Scientist: The target is the cyclic-phosphate processing Receiver domain-containing protein from Thalassospira, and the binder is a nanobody; residues in both are numbered sequentially along the chain shown.
Target sequence: MTYSLFIDDERFPVDDKAIIVRSVEAAIAYVRENGAPRHVSFDNDLGPGKREGWEFARWLVEYDLDLRRLPEDFTFSVHSQNCVRGPYIEGTLNRYLCDRQSDFTD
Starting nanobody: QVQLQESGGGLVAAGGSLRLSCAASGNVFGITTYGWYRQAPGKERELVASISSGGRTSYADSVKGRFTISRDNAKNTVYLAMASLKPEDTAVYYCAAEYEIPLKLPPSLSYSVKYWGQGTQVTVSS

Here is the predicted structure of the unmutated complex.
């Protein structure tokens, strides 16, 4: 089963079929129960005192690292207005996925 | 598993009023938040108003002071009262509901899915 994951504390995704998670903990639990998403759309700021979306991005890298659990066609987007952590999420995942894609083609 | 049915759309003169209704049916126990969205031709769908189970509301800037969202939990119905309508409000209006689903494993966390209605046309003539 393929699905898209939307992590945000309040907003709705445009994608009619996206799975919505309202915390990093719920995102991790969903992936553990349901397997890898094909797409993740990230917000960073998930409420006062809550873990942030960049922590989930790092978790996804570790989730994929040894066993390549994310699909080859995995994609992501960032819908966060946070001008520091939004680019951090993008940079972290782009660097990882670029390196991973080289491994597939080699 | 949740069905949403909008009604109350139509043609109205600028400055006029309409009241949209959205009735939810099926397994409605898990609905936490209702929203109204609209989509004008050639534009992206945009959030107009939302209302949580606790009654907290939110509005797009373009409709603040003119539109009011409300819900009747006994009837599983959400309303959008629209006043001082402008030609720019012309769009298909969609009802949406966030439905919360528990995850199986501890801790007892949840995720949500979104349900959409079919839409109702609102046309504001100048």
């Amino acid at each position: 089963m393929t699905y898209s994951l939307f992590i945000d504390d309040e907003r709705f995704p445009v994608d009619d079929k996206a799975i919505i998670v309202r915390s990093v903990e719920a995102a991790i639990a969903y992936v553990r129960e349901n397997g890898a998403p094909r797409h993740v759309s990230f917000d960073n700021d998930l409420g006062p005192g809550k873990r942030e979306g960049w922590e989930f991005a790092r978790w996804l890298v570790e989730y994929d690292l040894d066993l390549r659990r994310l699909p080859e066609d995995f994609t992501f987007s960032v819908h966060s207005q946070n001008c520091v952590r939004g680019p951090y999420i993008e940079g972290t995942l782009n660097r990882y996925l670029c390196d991973r894609q080289s491994d597939f083609t080699d | 598993q949740v069905q949403l049915q909008e009604s109350g759309g139509g043609l109205v003169a600028a400055g006029g009023s309409l009241r949209l209704s959205c009735a939810a049916s099926g397994n409605v126990f898990g609905i936490t938040t209702y929203g109204w969205y609209r989509q004008a031709p050639g534009k992206e769908r945009e959030l107009v108003a939302s209302i949580s189970s606790g009654g907290r509301t939110s509005y797009a800037d373009s409709v603040k002071g003119r539109f009011t969202i409300s819900r009747d939990n006994a009837k599983n119905t959400v309303y959008l009262a629209m006043a001082s309508l402008k030609p720019e409000d012309t769009a298909v209006y969609y009802c949406a509901a966030e439905y919360e689903i528990p995850l199986k494993l501890p801790p007892s966390l949840s995720y949500s899915v979104k349900y959409w209605g079919q839409g109702t046309q609102v046309t504001v003539s100048s």
None of the binders discussed here has been made or tested: the structures are computed, and every statement about binding is a prediction.

Scientist: The first design carries p.Leu109Val, in CDR3. What does shortening that side chain do?

Colleague: Predicted affinity is essentially unchanged, so the starting nanobody remains the running best. Leu109 lies against Glu25 and Ala26 on a helix of the target. Val109 keeps the contact with Ala26 but loses the one with Glu25. Both side chains are hydrophobic, and the lost contact is probably worth little, since it involves only the edge of a charged residue.

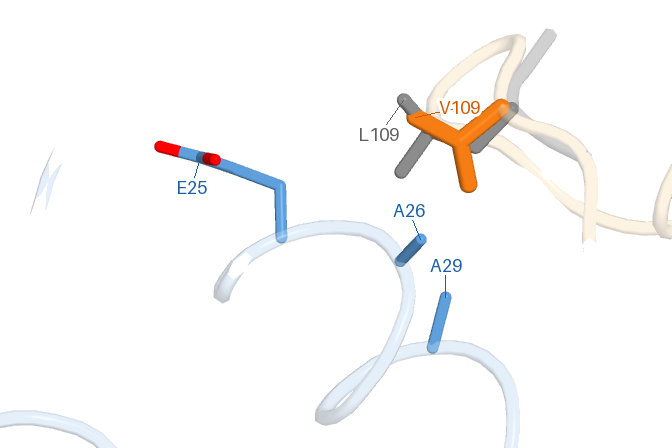
Close-up of p.Leu109Val, with the old side chain in gray, the new one in orange and the target's Glu25, Ala26 and Ala29 in blue. Throughout, dashed lines are the polar contacts of just the one model drawn; the description keeps to bonds found in a majority of the models.

Scientist: Next is p.Pro106Thr, also in CDR3. What is Pro106 doing before the change?

Colleague: This design is superior by the score and becomes the running best. In the starting model, Pro106 has no lasting contact with the target. Thr106 forms two hydrogen bonds to the target's Glu33, one from its backbone and one from its side chain. A likely reason for the gain is that a small polar residue gives the acidic Glu33 a partner where proline offers none.

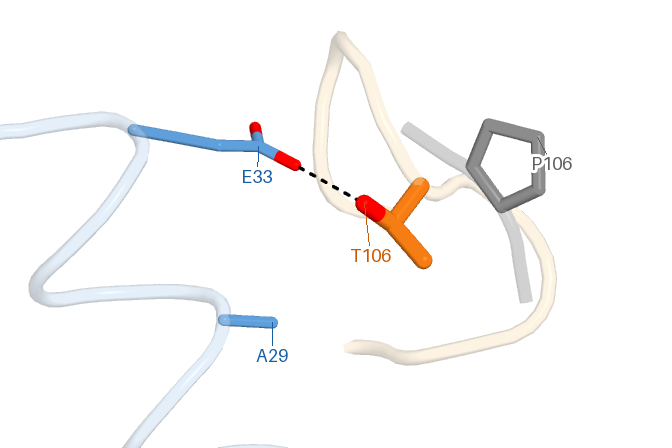
Close-up of p.Pro106Thr, showing the old and new side chains beside the target's Ala29 and Glu33.

Scientist: With Thr106 in place, the next mutation is p.Leu103Val. How does the neighboring part of CDR3 respond?

Colleague: It is expected to be a weaker binder, so Leu103 stays. Leu103 sits on the target's helical surface, touching Ala29, Tyr30 and Glu33. Val103 reaches only Ala29. In the same model, both hydrogen bonds from Thr106 to Glu33 disappear, while Leu109 touches Ala26. The shorter side chain probably fills this patch less well, and the loss of the Thr106 bonds may add to the cost.

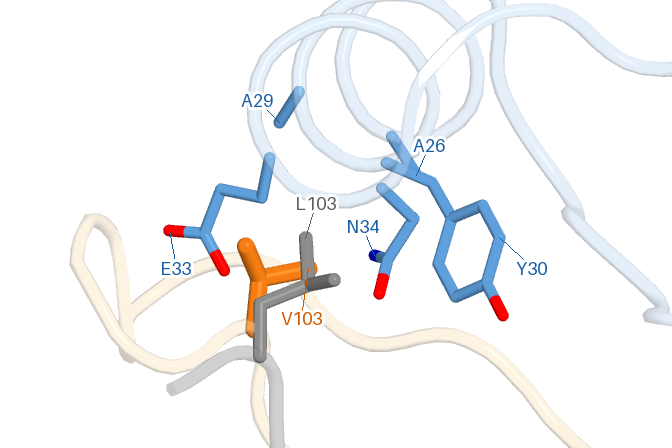
Close-up of p.Leu103Val, with the target's Ala26, Ala29, Tyr30, Glu33 and Asn34 drawn around the old and new side chains.

Scientist: Now p.Glu98Trp, which swaps an acidic CDR3 residue for a large aromatic one. Does the extra surface help?

Colleague: No, the model predicts weaker binding, and the running best keeps Glu98. That residue touches the target's Phe12 and forms a salt bridge with its Arg22. Trp98 still meets Phe12, but being uncharged it cannot replace the salt bridge. The binder's Tyr37 and Lys114 also lose their contacts with Phe12, although Leu109 gains one with Ala26. Losing the charge pairing with Arg22 is the most probable reason for the decline.

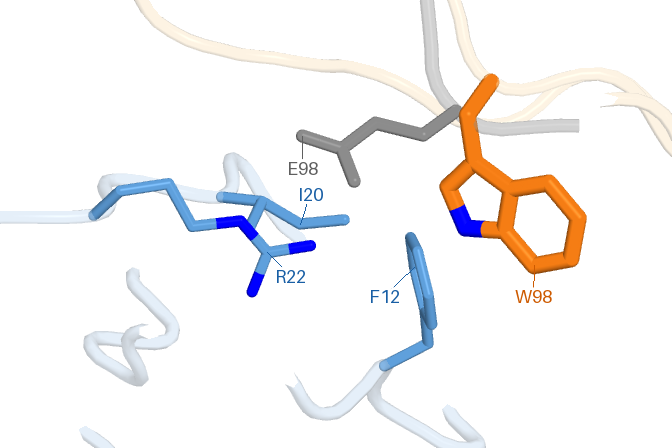
Close-up of p.Glu98Trp, showing the old and new side chains with the target's Phe12, Ile20 and Arg22.

Scientist: Moving to CDR1, the next mutation is p.Thr33Asn. Both residues are polar, so is there any difference?

Colleague: There is: this design is more likely to bind, by the model, and it replaces the running best. Thr33 rests against Phe12, in a loop of the target, and Asn33 does the same. The only other listed change is a new contact between the binder's Leu109 and Ala26, far along the interface from Phe12. These contacts do not really explain the improvement. Asn33 is somewhat larger and more polar than threonine, which may suit the site, but no new hydrogen bond appears.

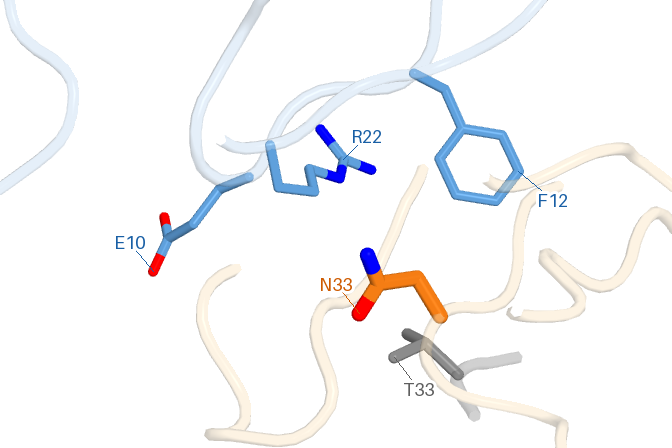
Close-up of p.Thr33Asn, with the target's Glu10, Phe12 and Arg22 drawn beside the old and new side chains.

Scientist: The same position then takes p.Asn33Val. If contact with Phe12 is what counts, shouldn't a hydrophobic residue do well?

Colleague: By the score it is inferior, so Asn33 is retained. Val33 still touches the target's Phe12, just as Asn33 does, so the contact alone doesn't separate the two. What changes most is polarity, and the amide of asparagine may simply be better suited to this spot than a purely hydrophobic side chain.

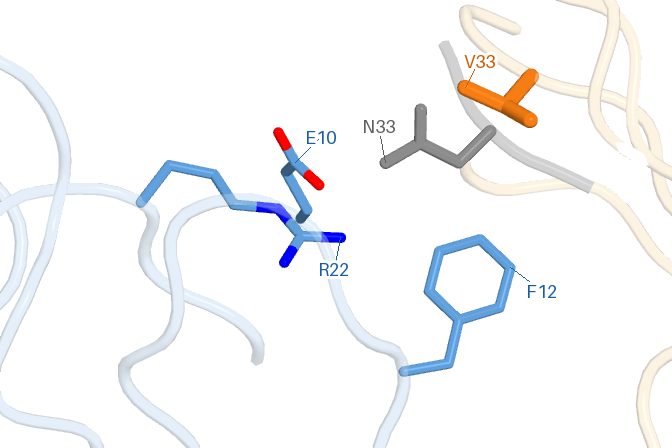
Close-up of p.Asn33Val, showing the old and new side chains near the target's Glu10, Phe12 and Arg22.

Scientist: Back in CDR3, consider p.Leu105Asn. That puts a polar side chain next to Glu33.

Colleague: The prediction barely moves, and the running best is kept. Leu105 touches the target's Glu33 and also hydrogen-bonds to it through its backbone. Asn105 preserves both interactions. Because the hydrogen bond comes from the backbone, it does not depend directly on which side chain is present, which probably explains the tolerance.

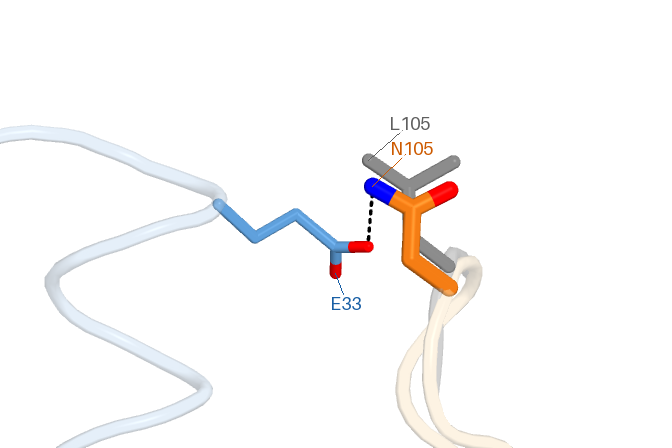
Close-up of p.Leu105Asn, with the target's Glu33 drawn beside the old and new side chains.

Scientist: What about p.Lys114Tyr, near the other end of CDR3?

Colleague: Predicted affinity decreases, so Lys114 remains. In the running best, Lys114 touches the target's Phe12 and Asp16, and its side chain hydrogen-bonds to the backbone of Asp15. Tyr114 gives up the contact with Asp16 and that hydrogen bond, and touches Phe12, Pro13 and Ile20 instead. The new contacts are largely hydrophobic, yet they don't make up the difference. Tyrosine's bulk may be part of the problem, though the contacts don't prove it.

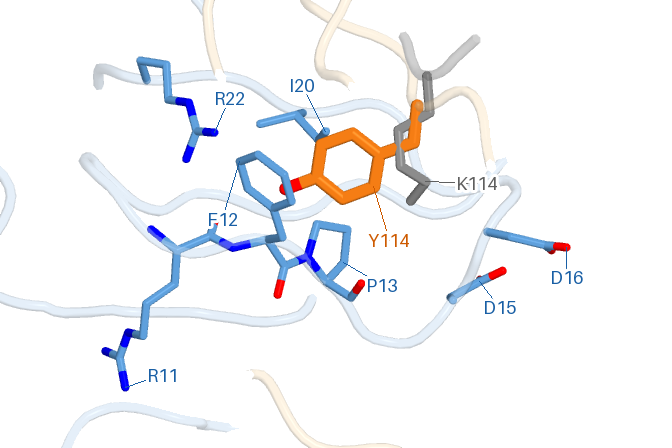
Close-up of p.Lys114Tyr, showing the old and new side chains with the target's Arg11, Phe12, Pro13, Asp15, Asp16, Ile20 and Arg22.

Scientist: One residue earlier in the chain is p.Val113Gln. Does its neighbor matter as much?

Colleague: Apparently not: the design scores level with the running best, which is left as it is. Val113 makes only marginal contact with Ile19, on a strand of the target. Gln113 lies more firmly against it. A polar side chain probably gains little from touching a hydrophobic isoleucine, so the added contact brings no visible benefit.

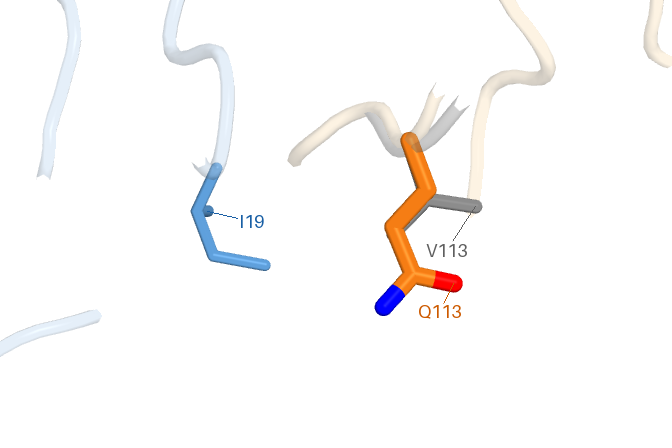
Close-up of p.Val113Gln, with the target's Ile19 drawn beside the old and new side chains.

Scientist: Position 33 comes up again, with p.Asn33Arg. Arginine is long and charged, and Glu10 is close by.

Colleague: The mutation is predicted to weaken binding, and Asn33 holds its place. Arg33 does build a larger network: its side chain hydrogen-bonds to the backbone of the target's Asp9 and Glu10, and it touches Glu10, Phe12 and Arg22. But it also brings a positive charge close to Arg22, which is positive too. That repulsion is a plausible reason why the additional contacts do not pay off.

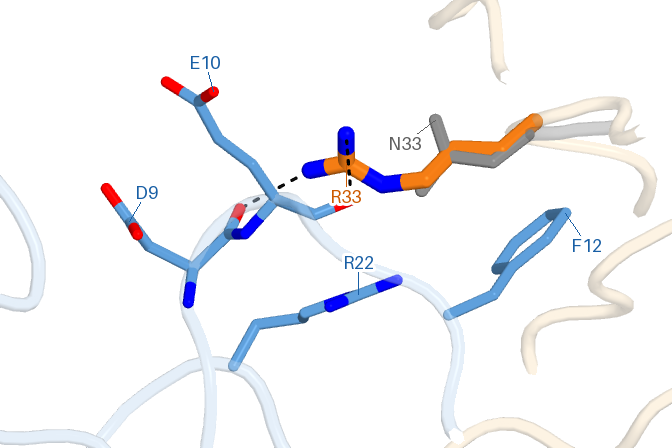
Close-up of p.Asn33Arg, showing the old and new side chains with the target's Asp9, Glu10, Phe12 and Arg22.

Scientist: And p.Asn33Phe, which would place one aromatic ring against another?

Colleague: This one is less likely to bind, by the model, so the running best is unchanged. Phe33 touches the target's Phe12, as Asn33 does, and gains no further contact. Elsewhere, Leu109 loses its contact with Ala26. As with valine, the polar amide is gone, and here the side chain is much bulkier as well; either could contribute.

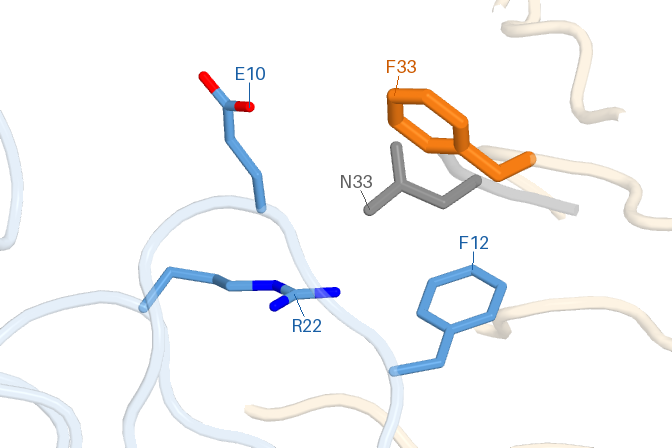
Close-up of p.Asn33Phe, with the target's Glu10, Phe12 and Arg22 drawn around the old and new side chains.

Scientist: Position 109 returns with p.Leu109Tyr, this time a larger side chain instead of a smaller one.

Colleague: The two designs are predicted to bind about equally well, and Leu109 is kept. Tyr109 retains the contacts with the target's Glu25 and Ala26 and adds Ala29. Alanine offers only a small surface, so the extra contact is probably worth little. Together with the valine result, this suggests a position that accepts side chains of quite different size.

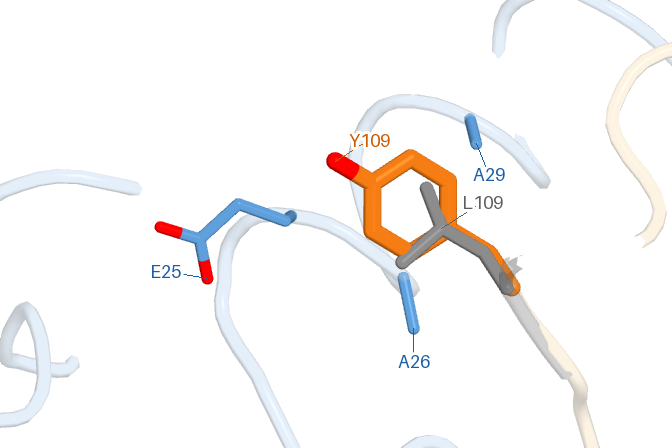
Close-up of p.Leu109Tyr, showing the old and new side chains against the target's Glu25, Ala26 and Ala29.

Scientist: Position 105 is also revisited, with p.Leu105Val. Does a smaller hydrophobic residue change anything?

Colleague: Nothing appreciable: it ranks alongside the running best, which keeps Leu105. Val105 still touches the target's Glu33, and its backbone still hydrogen-bonds there. Leucine, asparagine and valine all preserve that pair of interactions, which fits the idea that the backbone does much of the work here.

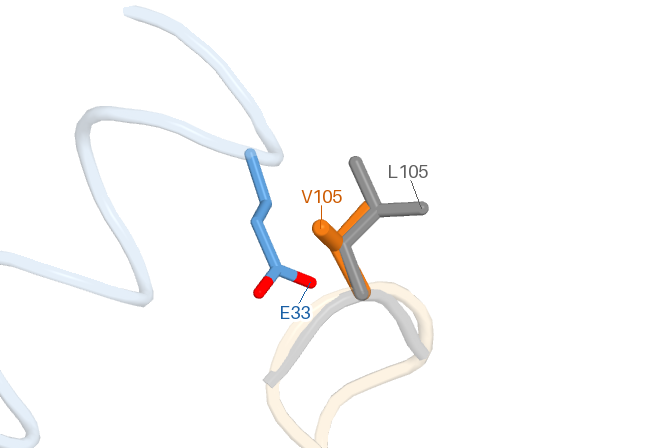
Close-up of p.Leu105Val, with the target's Glu33 drawn beside the old and new side chains.

Scientist: Then p.Lys114Leu. It removes the same lysine that tyrosine replaced earlier.

Colleague: This design is expected to be a stronger binder and becomes the running best. Leu114 loses the contact with the target's Asp16 and the hydrogen bond to the backbone of Asp15, and gains Pro13 and Ile20 while keeping Phe12. Those are the same target residues that Tyr114 reaches, so the list of contacts can't explain why one succeeds and the other fails. A plausible difference is that leucine is smaller and wholly hydrophobic, and so better matched to this greasy patch.

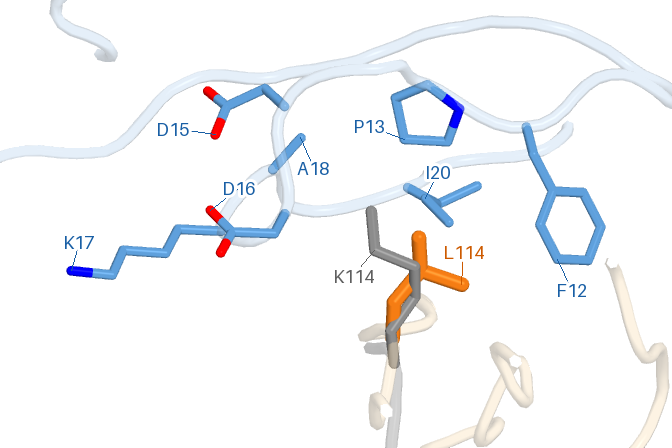
Close-up of p.Lys114Leu, showing the old and new side chains with the target's Phe12, Pro13, Asp15, Asp16, Lys17, Ala18 and Ile20.

Scientist: With Leu114 now included, what does p.Leu103Ile do? Valine is already known to be a poor replacement there.

Colleague: Isoleucine performs on a par with leucine in the predictions, so the running best stands. Ile103 keeps Ala29, Tyr30 and Glu33 on the target's helical surface and adds Ala26. Isoleucine is as large as leucine, whereas valine is smaller, so the amount of hydrophobic side chain seems to matter more than its exact branching.

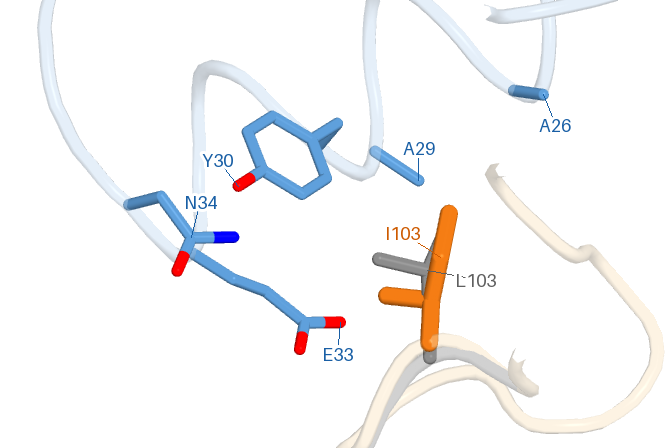
Close-up of p.Leu103Ile, with the target's Ala26, Ala29, Tyr30, Glu33 and Asn34 drawn around the old and new side chains.

Scientist: In CDR1, beside Asn33, there is p.Tyr34Pro. Does Tyr34 contribute much to the interface?

Colleague: Its direct contribution looks small, yet the mutation is predicted to weaken binding, and Tyr34 stays. Tyr34 only grazes the target's Phe12, and Pro34 does no more. The contacts therefore leave the drop unexplained. An effect on the CDR1 loop itself is possible, but nothing listed shows it.

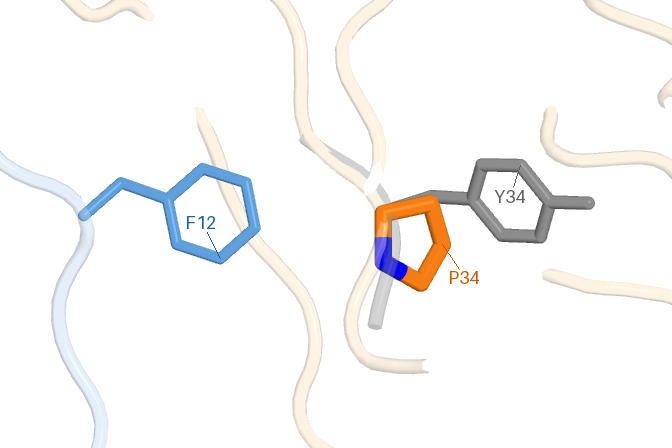
Close-up of p.Tyr34Pro, showing the old and new side chains near the target's Phe12.

Scientist: Which design is the overall best, and how far is it from the start?

Colleague: It is the one carrying p.Thr33Asn/p.Pro106Thr/p.Lys114Leu, and it is far superior to the starting nanobody by the score.
Final nanobody: QVQLQESGGGLVAAGGSLRLSCAASGNVFGITNYGWYRQAPGKERELVASISSGGRTSYADSVKGRFTISRDNAKNTVYLAMASLKPEDTAVYYCAAEYEIPLKLTPSLSYSVLYWGQGTQVTVSS

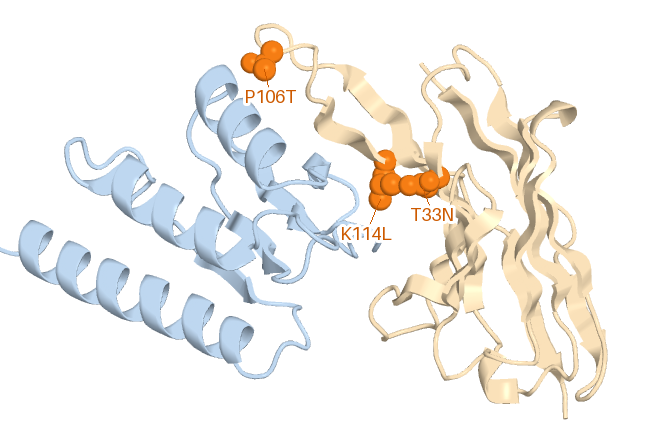
The whole final complex, with the target in pale blue, the binder in pale orange and the side chains that differ from the start as orange spheres.

Scientist: So what does this target want from a binder?

Colleague: The predictions favor three things. First, the target's helical surface wants a full-sized aliphatic side chain at position 103: leucine and isoleucine serve equally, valine falls short. Beside it, Thr106 supplies hydrogen bonds to Glu33 that proline lacks. Position 105 tolerates leucine, asparagine or valine, all of which keep the backbone bond to Glu33.

Second, the region around Phe12 is selective. Position 33 favors asparagine over threonine, valine, phenylalanine and arginine, though all five touch Phe12, so contact there is no guarantee. Position 114 favors leucine over lysine, and lysine over tyrosine; a compact hydrophobic residue seems to fit, but the reason remains an inference.

Third, Arg22 calls for a negative charge. Glu98 provides it, tryptophan does not, and a positive residue nearby, such as Arg33, is best avoided.

Positions 109 and 113 look permissive for the changes tried, so they promise less. Proline at position 34 is also disfavored, for reasons the contacts don't reveal. More contacts alone do not mean stronger predicted binding: Arg33 gains several and still falls behind.